Q: How does a binder grip a site made mostly of beta strands, where charged and polar side chains lie among aromatic and aliphatic ones? The target is a DUF3630 domain-containing protein from Shewanella, and the binder is a nanobody.

Target sequence: MKLTAIKLDRDTLSLSIQADIDFEQFELFAEPFAKALDCHVVERQWGADRHQWLLEFEGTHLQLHYEFYGDICWLSTDREDEYEVLVYLAELMKPYTN

Starting nanobody: EVQLLESGGGEVQPGGSLRLSCAASGFNGPLESRSWYRQAPGKQREWVSTILNVSTFTYAESVKGRFTISRDNAKNTLYLQMSSLRAEDTAVYYCAAHLRQRSQVYQYLYWGQGTLVTVKP

The predicted pose of the binder on its target:
């Protein structure tokens, strides 16, 4: 797993992820990504132009998103008090980031 | 319930500028990605730009350097600043949003009604 950039944003409760992602084979990115972060994949959903995976980290649910046309990938949380989980996961991602 | 309302379209000369707005209402969940699409007469709808936040945004190659996407979260409004307009930019411009209500697990895609931009020959 190789990431080129990550960026936290508290206003949107999101952690953006820049990586070389293939929409048709999203699992080749997303499965190793979830495993590296010690996340459980609860459910996988996708449509014509996007993927949404429901992840769980130590009792906290996170959404992993990828949109094909915009070529953006991010994790998000629902609640402000869950944002610190994103901060922690960002630290875990740093070894994979160039 | 969820509404996306575009405005700011109109007629402009080549090389001119316009600013499009898209006001969003009727949702109670987190703000997610927001996008602009366009559809020229007789063509398929094409992607123009997407924004997640102030540091995460992308553009189609055909508009890069000429269009700027932004959002005002306090007003729930998406903008597209268009400059150096060309005849091939003539289209109906649509805003789109992936929004999730708090009771939903997944996002759903919502579309506005569109606003016409005409760049005169």
């Amino acid at each position: 797993m190789k990431l080129t950039a990550i960026k936290l944003d508290r206003d949107t409760l999101s952690l953006s992820i820049q990586a070389d992602i293939d929409f048709e084979q999203f699992e080749l990115f997303a499965e190793p990504f979830a495993k590296a972060l010690d996340c459980h994949v609860v459910e996988r959903q996708w449509g014509a132009d996007r993927h949404q995976w429901l992840l769980e980290f130590e009792g906290t649910h996170l959404q992993l998103h990828y949109e094909f046309y915009g070529d953006i990938c991010w994790l998000s949380t629902d609640r402000e008090d869950e944002y610190e989980v994103l901060v922690y996961l960002a630290e875990l991602m740093k070894p994979y980031t160039n | 319930e969820v509404q996306l309302l575009e405005s700011g379209g109109g007629e402009v000369q080549p090389g001119g500028s316009l600013r499009l707005s898209c006001a969003a209402s009727g949702f109670n969940g987190p703000l997610e990605s927001r996008s602009w699409y366009r559809q020229a007469p007789g063509k398929q709808r094409e992607w123009v730009s997407t924004i997640l936040n102030v540091s995460t945004f992308t553009y189609a190659e055909s508009v890069k350097g000429r269009f700027t996407i932004s959002r005002d979260n306090a007003k729930n409004t998406l903008y597209l600043q268009m400059s150096s307009l060309r005849a091939e930019d003539t289209a109906v411009y649509y805003c789109a949003a992936h929004l999730r209500q708090r009771s939903q697990v997944y996002q759903y895609l919502y579309w506005g009604q569109g606003t016409l931009v005409t760049v005169k020959p």

A: It has to cover nonpolar surface while finding partners for the polar groups it takes out of water. All structures and outcomes here are computed, and none is measured. Numbering is sequential along each chain and follows no antibody scheme.

Q: What does Thr56Ile, in the binder's CDR2 loop, do?

A: It is predicted to diminish binding sharply. Thr56 rests against target Ser16 and hydrogen-bonds to it, whereas the isoleucine design cannot be placed reliably. Isoleucine keeps the branched shape but lacks the hydroxyl, which probably matters here. The starting design remains the current lead.

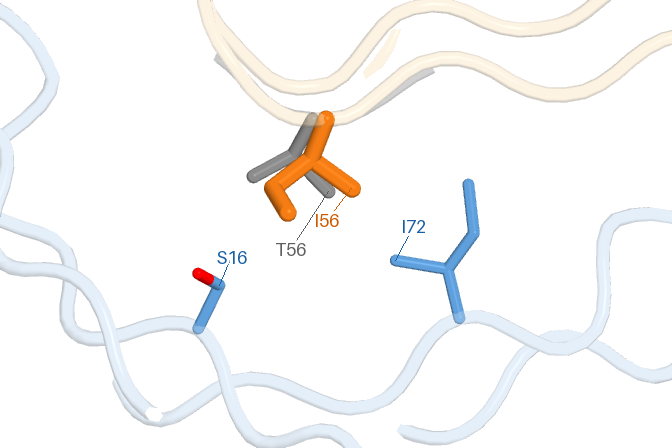
Thr56Ile is shown with the old side chain in gray, the new one in orange, and target Ser16 and Ile72 in blue. The close-ups each come from a single predicted structure, whose polar contacts are dashed; some don't hold up in repeat predictions, and the text doesn't count them.

Q: And Leu52Tyr, in the same loop?

A: This design underperforms badly in silico. Leu52 lies against target Trp74. Tyrosine still reaches that ring, touches target Ile72, and hydrogen-bonds to target Glu67 and the Gly70 backbone. But the binder shifts, and its Ser33 trades target Glu67 and Trp74 for Arg50. The larger side chain seems to gain contacts by displacing others.

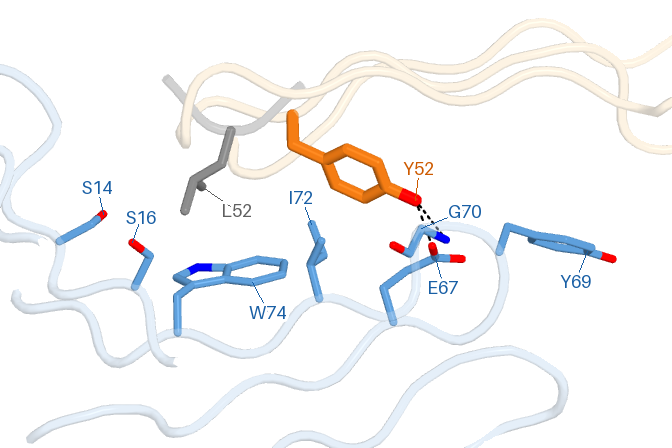
Leu52Tyr is shown with target Glu67, Gly70, Ile72 and Trp74.

Q: How does Arg100Tyr, in CDR3, fare?

A: It is predicted to be neutral and is not kept. A salt bridge to target Asp78 gives way to packing against Asp78 and Gln63, so that bridge appears replaceable. Binder Arg102 also meets target Asp78, though it approaches the target's positive Arg79.

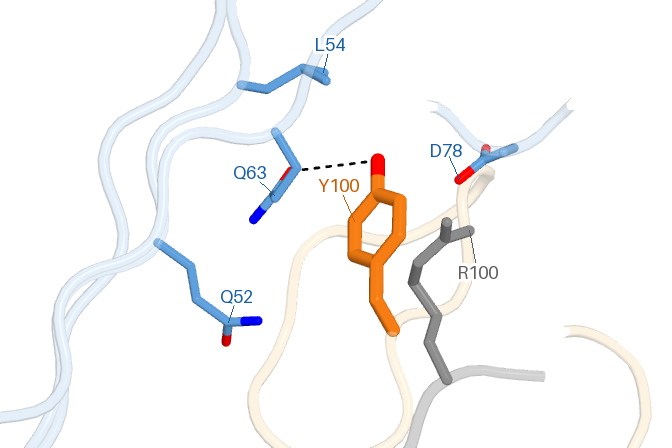
Arg100Tyr appears beside target Gln63 and Asp78.

Q: What about Val105Pro, further along CDR3?

A: By the model, this design is far less likely to bind. The Val105 backbone hydrogen-bonds to target Gln63, while proline makes no lasting contact. Proline has no amide hydrogen and restricts the backbone, either of which could disturb the loop's fit.

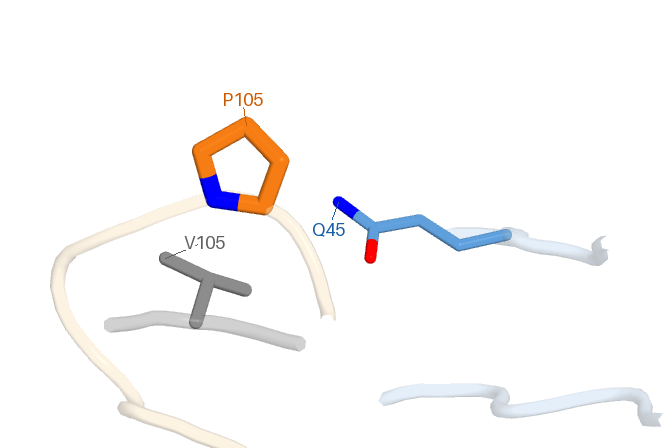
Val105Pro is shown near target Gln45, with the old binder laid onto the new pose.

Q: What happens with Ser35His, in CDR1?

A: It is predicted to boost binding, and this design becomes the current lead. Serine and histidine both only graze target Glu67. Elsewhere, binder Arg102 gains packing against target Asp78, but the contacts do not clearly explain the improvement.

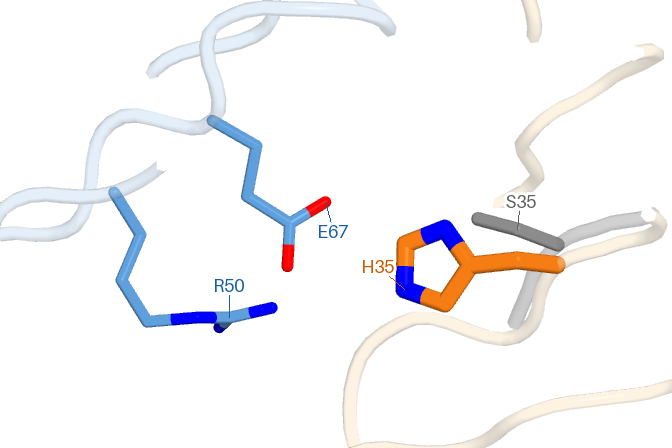
Ser35His is drawn with target Arg50 and Glu67.

Q: With His35 in place, what does Glu32Phe do in CDR1?

A: It is predicted to be strongly deleterious. Glu32 both hydrogen-bonds to target Trp74 and lies against it; with phenylalanine, no dependable binding arrangement emerges. A ring may look like a natural partner for tryptophan, but it cannot replace a carboxylate as a hydrogen-bond acceptor.

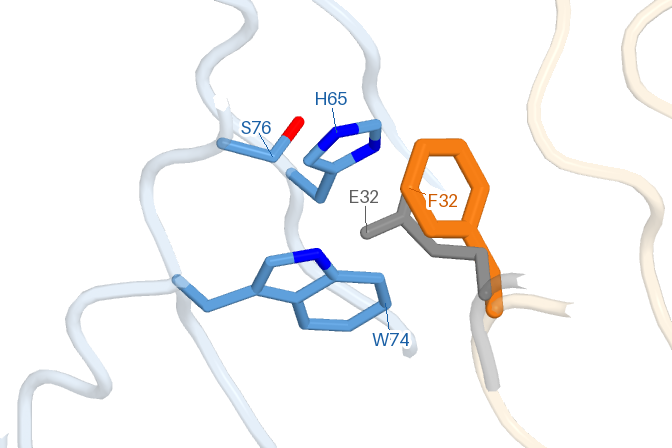
Glu32Phe is shown with target His65, Trp74 and Ser76.

Q: And Ser55Asn, in CDR2?

A: The design underperforms by a wide margin in silico. Ser55 sits against target Lys7, whereas asparagine merely brushes target Asp9. Binder Ser33 also loses its packing with target Trp74, and binder His98 its bond to target Glu67. The longer side chain may unsettle a close fit.

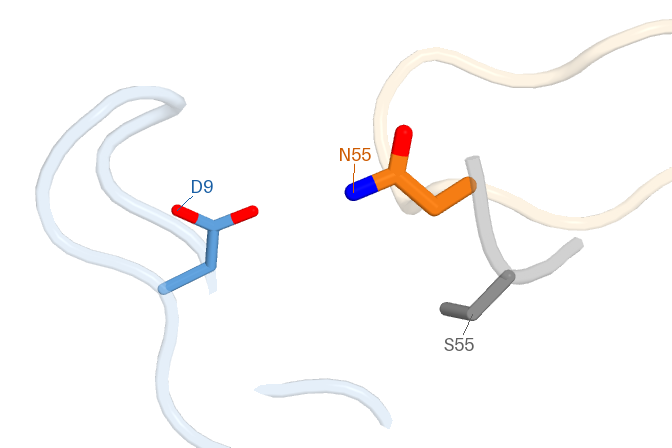
Ser55Asn appears near target Asp9, with the old binder superimposed on the new pose.

Q: What comes of Leu52Gly?

A: Predicted binding is greatly diminished. Glycine removes the side chain that covers target Trp74, and the model finds no convincing placement. Lost nonpolar packing is a likely cause, perhaps along with a floppier CDR2.

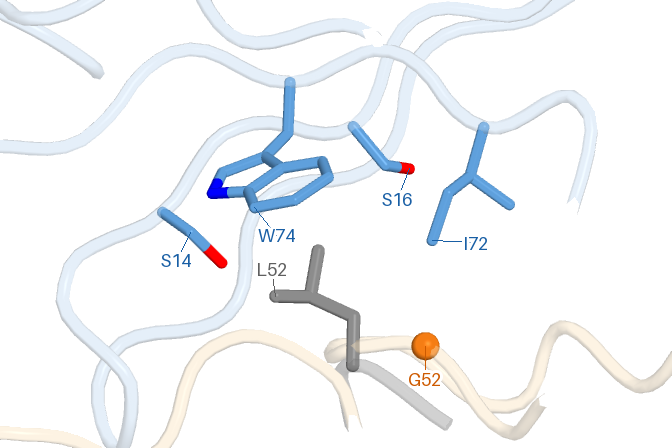
Leu52Gly is drawn with target Ser14, Ser16, Ile72 and Trp74.

Q: How about Glu32Tyr?

A: This design is much less likely to bind, by the model. Glutamate's bond and packing with target Trp74 give way to an uncertain pose. Adding a hydroxyl to the ring is no rescue, which suggests that glutamate's shape or charge matters.

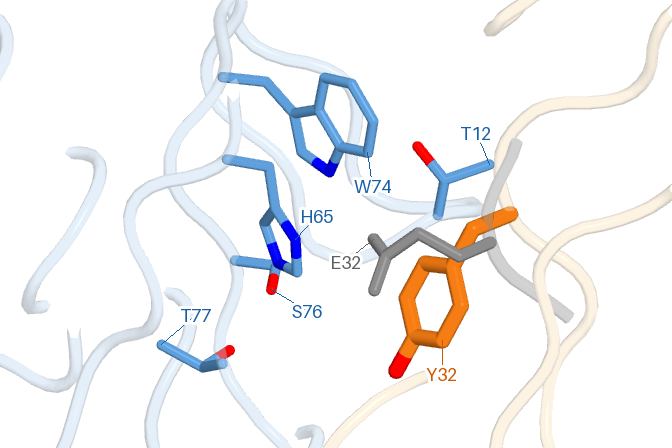
Glu32Tyr is shown among target His65, Trp74 and Ser76.

Q: What does the charge reversal Arg102Glu do in CDR3?

A: It is predicted to be highly deleterious. In the current lead, Arg102 holds target Asp78 through a salt bridge, packing and a backbone hydrogen bond. Glutamate keeps no persistent contact, and the binder shifts. Repulsion between the carboxylates is a plausible cause, and a new bridge from binder Arg100 to that aspartate does not compensate.

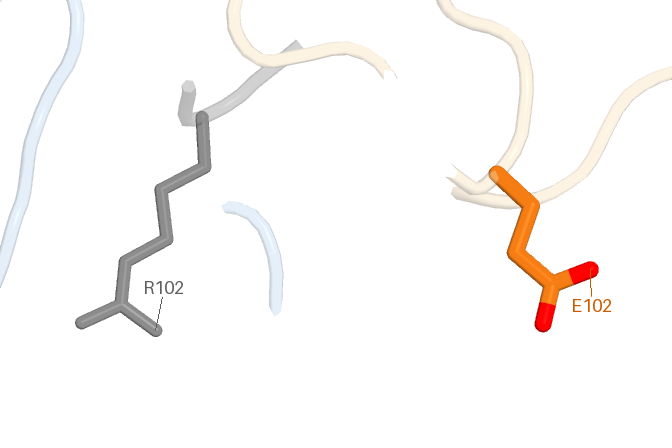
Arg102Glu is shown with the old binder laid onto the new pose and no target residue near enough to draw.

Q: And Val105Tyr?

A: It underperforms heavily in silico. In the current lead, Val105 only skims target Gln45. Tyrosine reaches target Leu54 and hydrogen-bonds to His61, while its backbone bonds to Gln63. Meanwhile binder Glu32 loses packing with target Trp74, and binder Ser33 and Asn53 lose their bonds to target Glu67 and Ser14. As with proline, the edit may alter how the loop sits, here at the expense of CDR1 and CDR2.

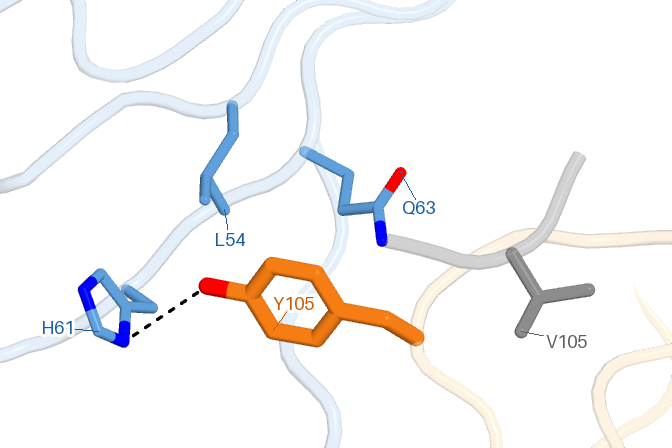
Val105Tyr appears with target Leu54, His61 and Gln63, the old binder overlaid on the new pose.

Q: What is the outcome for Arg100Lys?

A: It is predicted to be beneficial and joins His35 in the current lead. Both arginine and lysine hydrogen-bond to the backbone of target Thr12 and Thr77, but packing moves from target Ser76 to Asp78. Binder Tyr106 also settles against target Arg50 and Gln52. Lysine's smaller charged tip may preserve the bonds while letting CDR3 fit more comfortably.

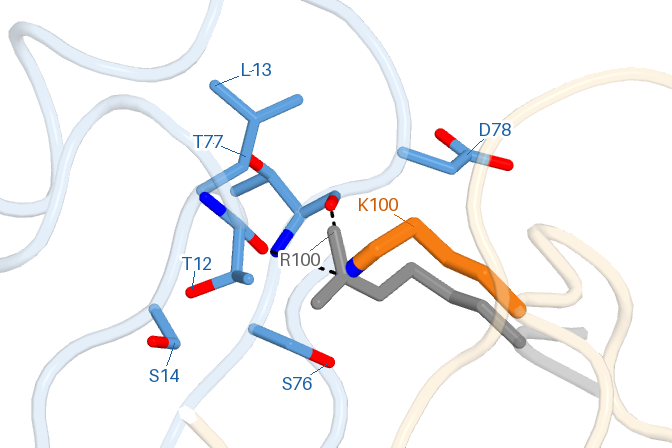
Arg100Lys is drawn with target Thr12, Ser76, Thr77 and Asp78.

Q: How does Gln104Tyr, also in CDR3, compare?

A: This design outperforms the current lead in silico and replaces it. Tyrosine keeps glutamine's backbone hydrogen bond to target Gln45 and its contact with Leu54, and extends over target Val42 and Glu43. The ring probably covers this partly nonpolar patch more fully. Binder Asn53 also gains a bond to target Thr12, and binder Arg102 meets target His61.

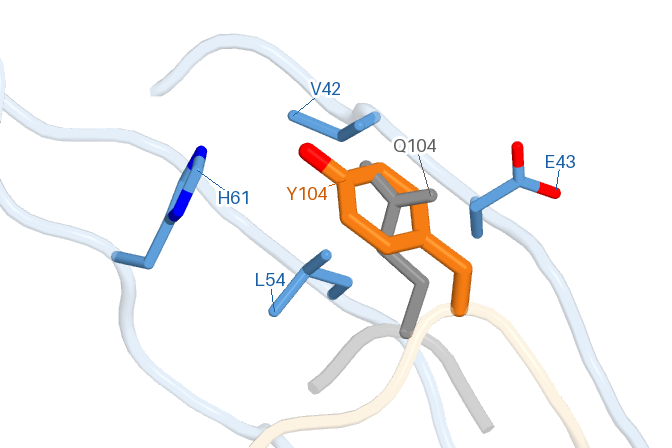
Gln104Tyr is shown with target Val42, Glu43 and Leu54.

Q: What about Asn53Asp, in CDR2?

A: It is predicted to diminish binding. Asn53 hydrogen-bonds to target Thr12 and Ser14 while lying against Asp9. Aspartate loses those bonds and puts a negative charge beside that target carboxylate. These costs apparently outweigh a new salt bridge between binder Arg71 and target Asp11.

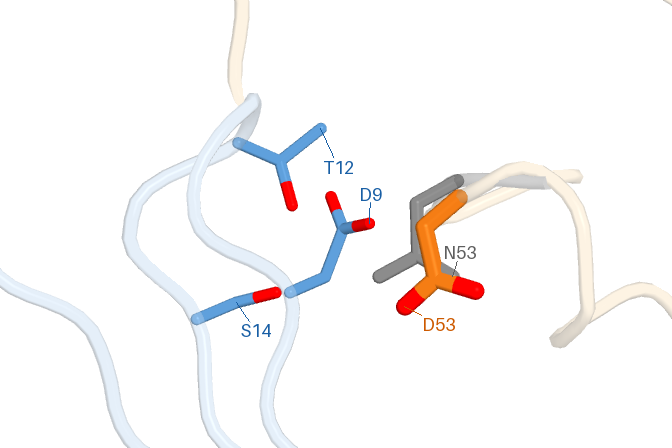
Asn53Asp appears with target Asp9, Thr12 and Ser14.

Q: And His98Trp, in CDR3?

A: The model makes this design less likely to bind. His98 hydrogen-bonds to target Arg50 and Glu67. Tryptophan keeps the packing against Arg50 and adds target His65, but makes neither bond, and binder Ser33 also lets go of Glu67. Extra surface seems a poor exchange for this polar network.

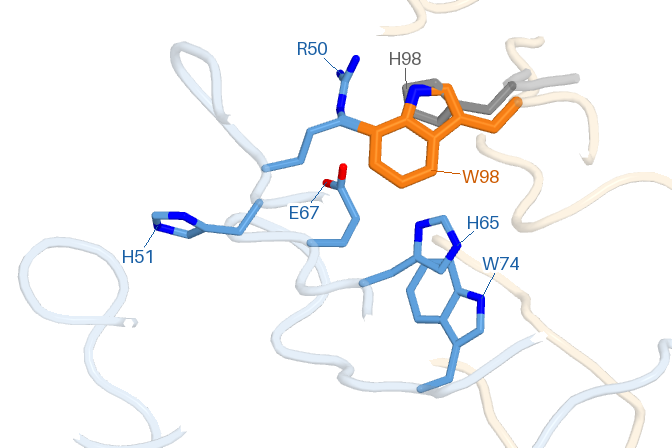
His98Trp is drawn with target Arg50, His65 and Glu67.

Q: What does Ser33Gly do in CDR1?

A: It is predicted to be severely deleterious. Ser33 hydrogen-bonds to target Glu67 and touches Trp74, while glycine hardly reaches Glu67. Binder His35 picks up a bond to that glutamate, but binder His98 loses its bond to target Arg50. The serine hydroxyl probably helps organize this region.

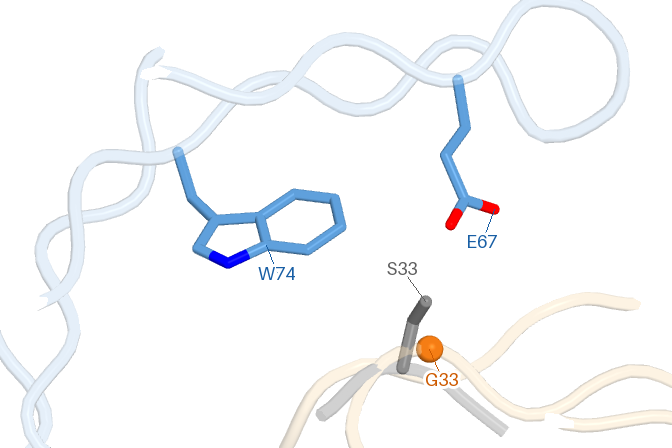
Ser33Gly is shown beside target Glu67 and Trp74.

Q: How does Leu52Phe fare?

A: It greatly underperforms in silico. Leucine packs against target Trp74, but phenylalanine yields no trustworthy pose. Together with tyrosine and glycine, this suggests that the position depends on leucine's size and shape, and that being hydrophobic is not enough.

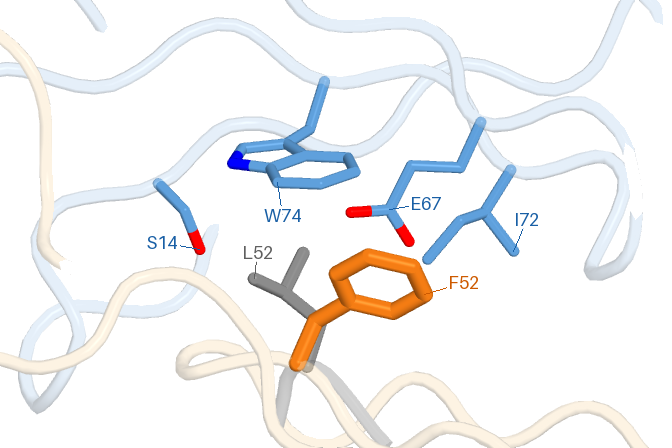
Leu52Phe appears with target Glu67, Ile72 and Trp74, the variant laid onto the earlier design's pose.

Q: Which design ranks highest overall?

A: The one carrying Ser35His, Arg100Lys and Gln104Tyr. It far outperforms the starting design in silico, and its interface is predicted with confidence.

Its sequence is: EVQLLESGGGEVQPGGSLRLSCAASGFNGPLESRHWYRQAPGKQREWVSTILNVSTFTYAESVKGRFTISRDNAKNTLYLQMSSLRAEDTAVYYCAAHLKQRSYVYQYLYWGQGTLVTVKP

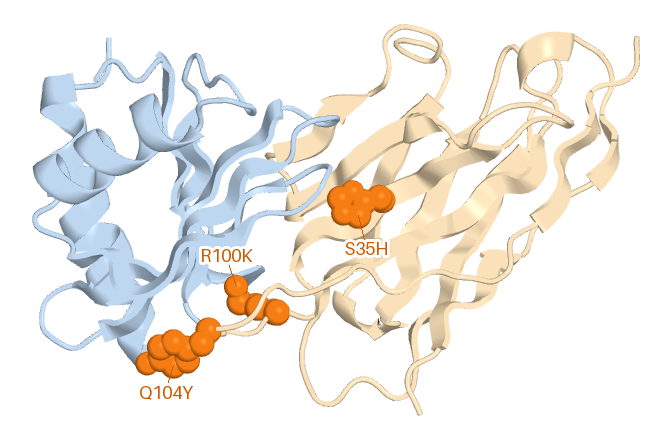
The whole final complex shows the target in pale blue and the binder in pale orange, with side chains that differ from the start as orange spheres.

Q: So what does this target want from a binder?

A: The predictions favor a close fit around target Trp74 and Glu67, supplied by the binder's Glu32 carboxylate, small Ser33 hydroxyl, aliphatic Leu52 and hydrogen-bonding His98. Histidine is preferred to serine at binder position 35, for unclear reasons. In CDR2 they favor compact polar residues: neutral Asn53 beside target Asp9, Ser55 at target Lys7 and Thr56 at target Ser16. Binder Trp47 and Thr58 meet the target loop around Gly70, though no edit tests them.

In CDR3, they favor Lys100 bonding to the target backbone, positive Arg102 facing target Asp78 and Glu82, and aromatic Tyr104 over target Val42 and Leu54. The binder backbone from Tyr104 to Gln107 bonds to target Gln45, Arg50 and Gln52, with valine preferred to proline or tyrosine at 105.

On the binder, the predictions argue against aromatic rings at 32 or 52, glycine at 33 or 52, negative charge at 53 or 102, and trading hydrogen bonds for nonpolar bulk at 56 or 98. Added packing looks most useful where it leaves the existing polar contacts intact.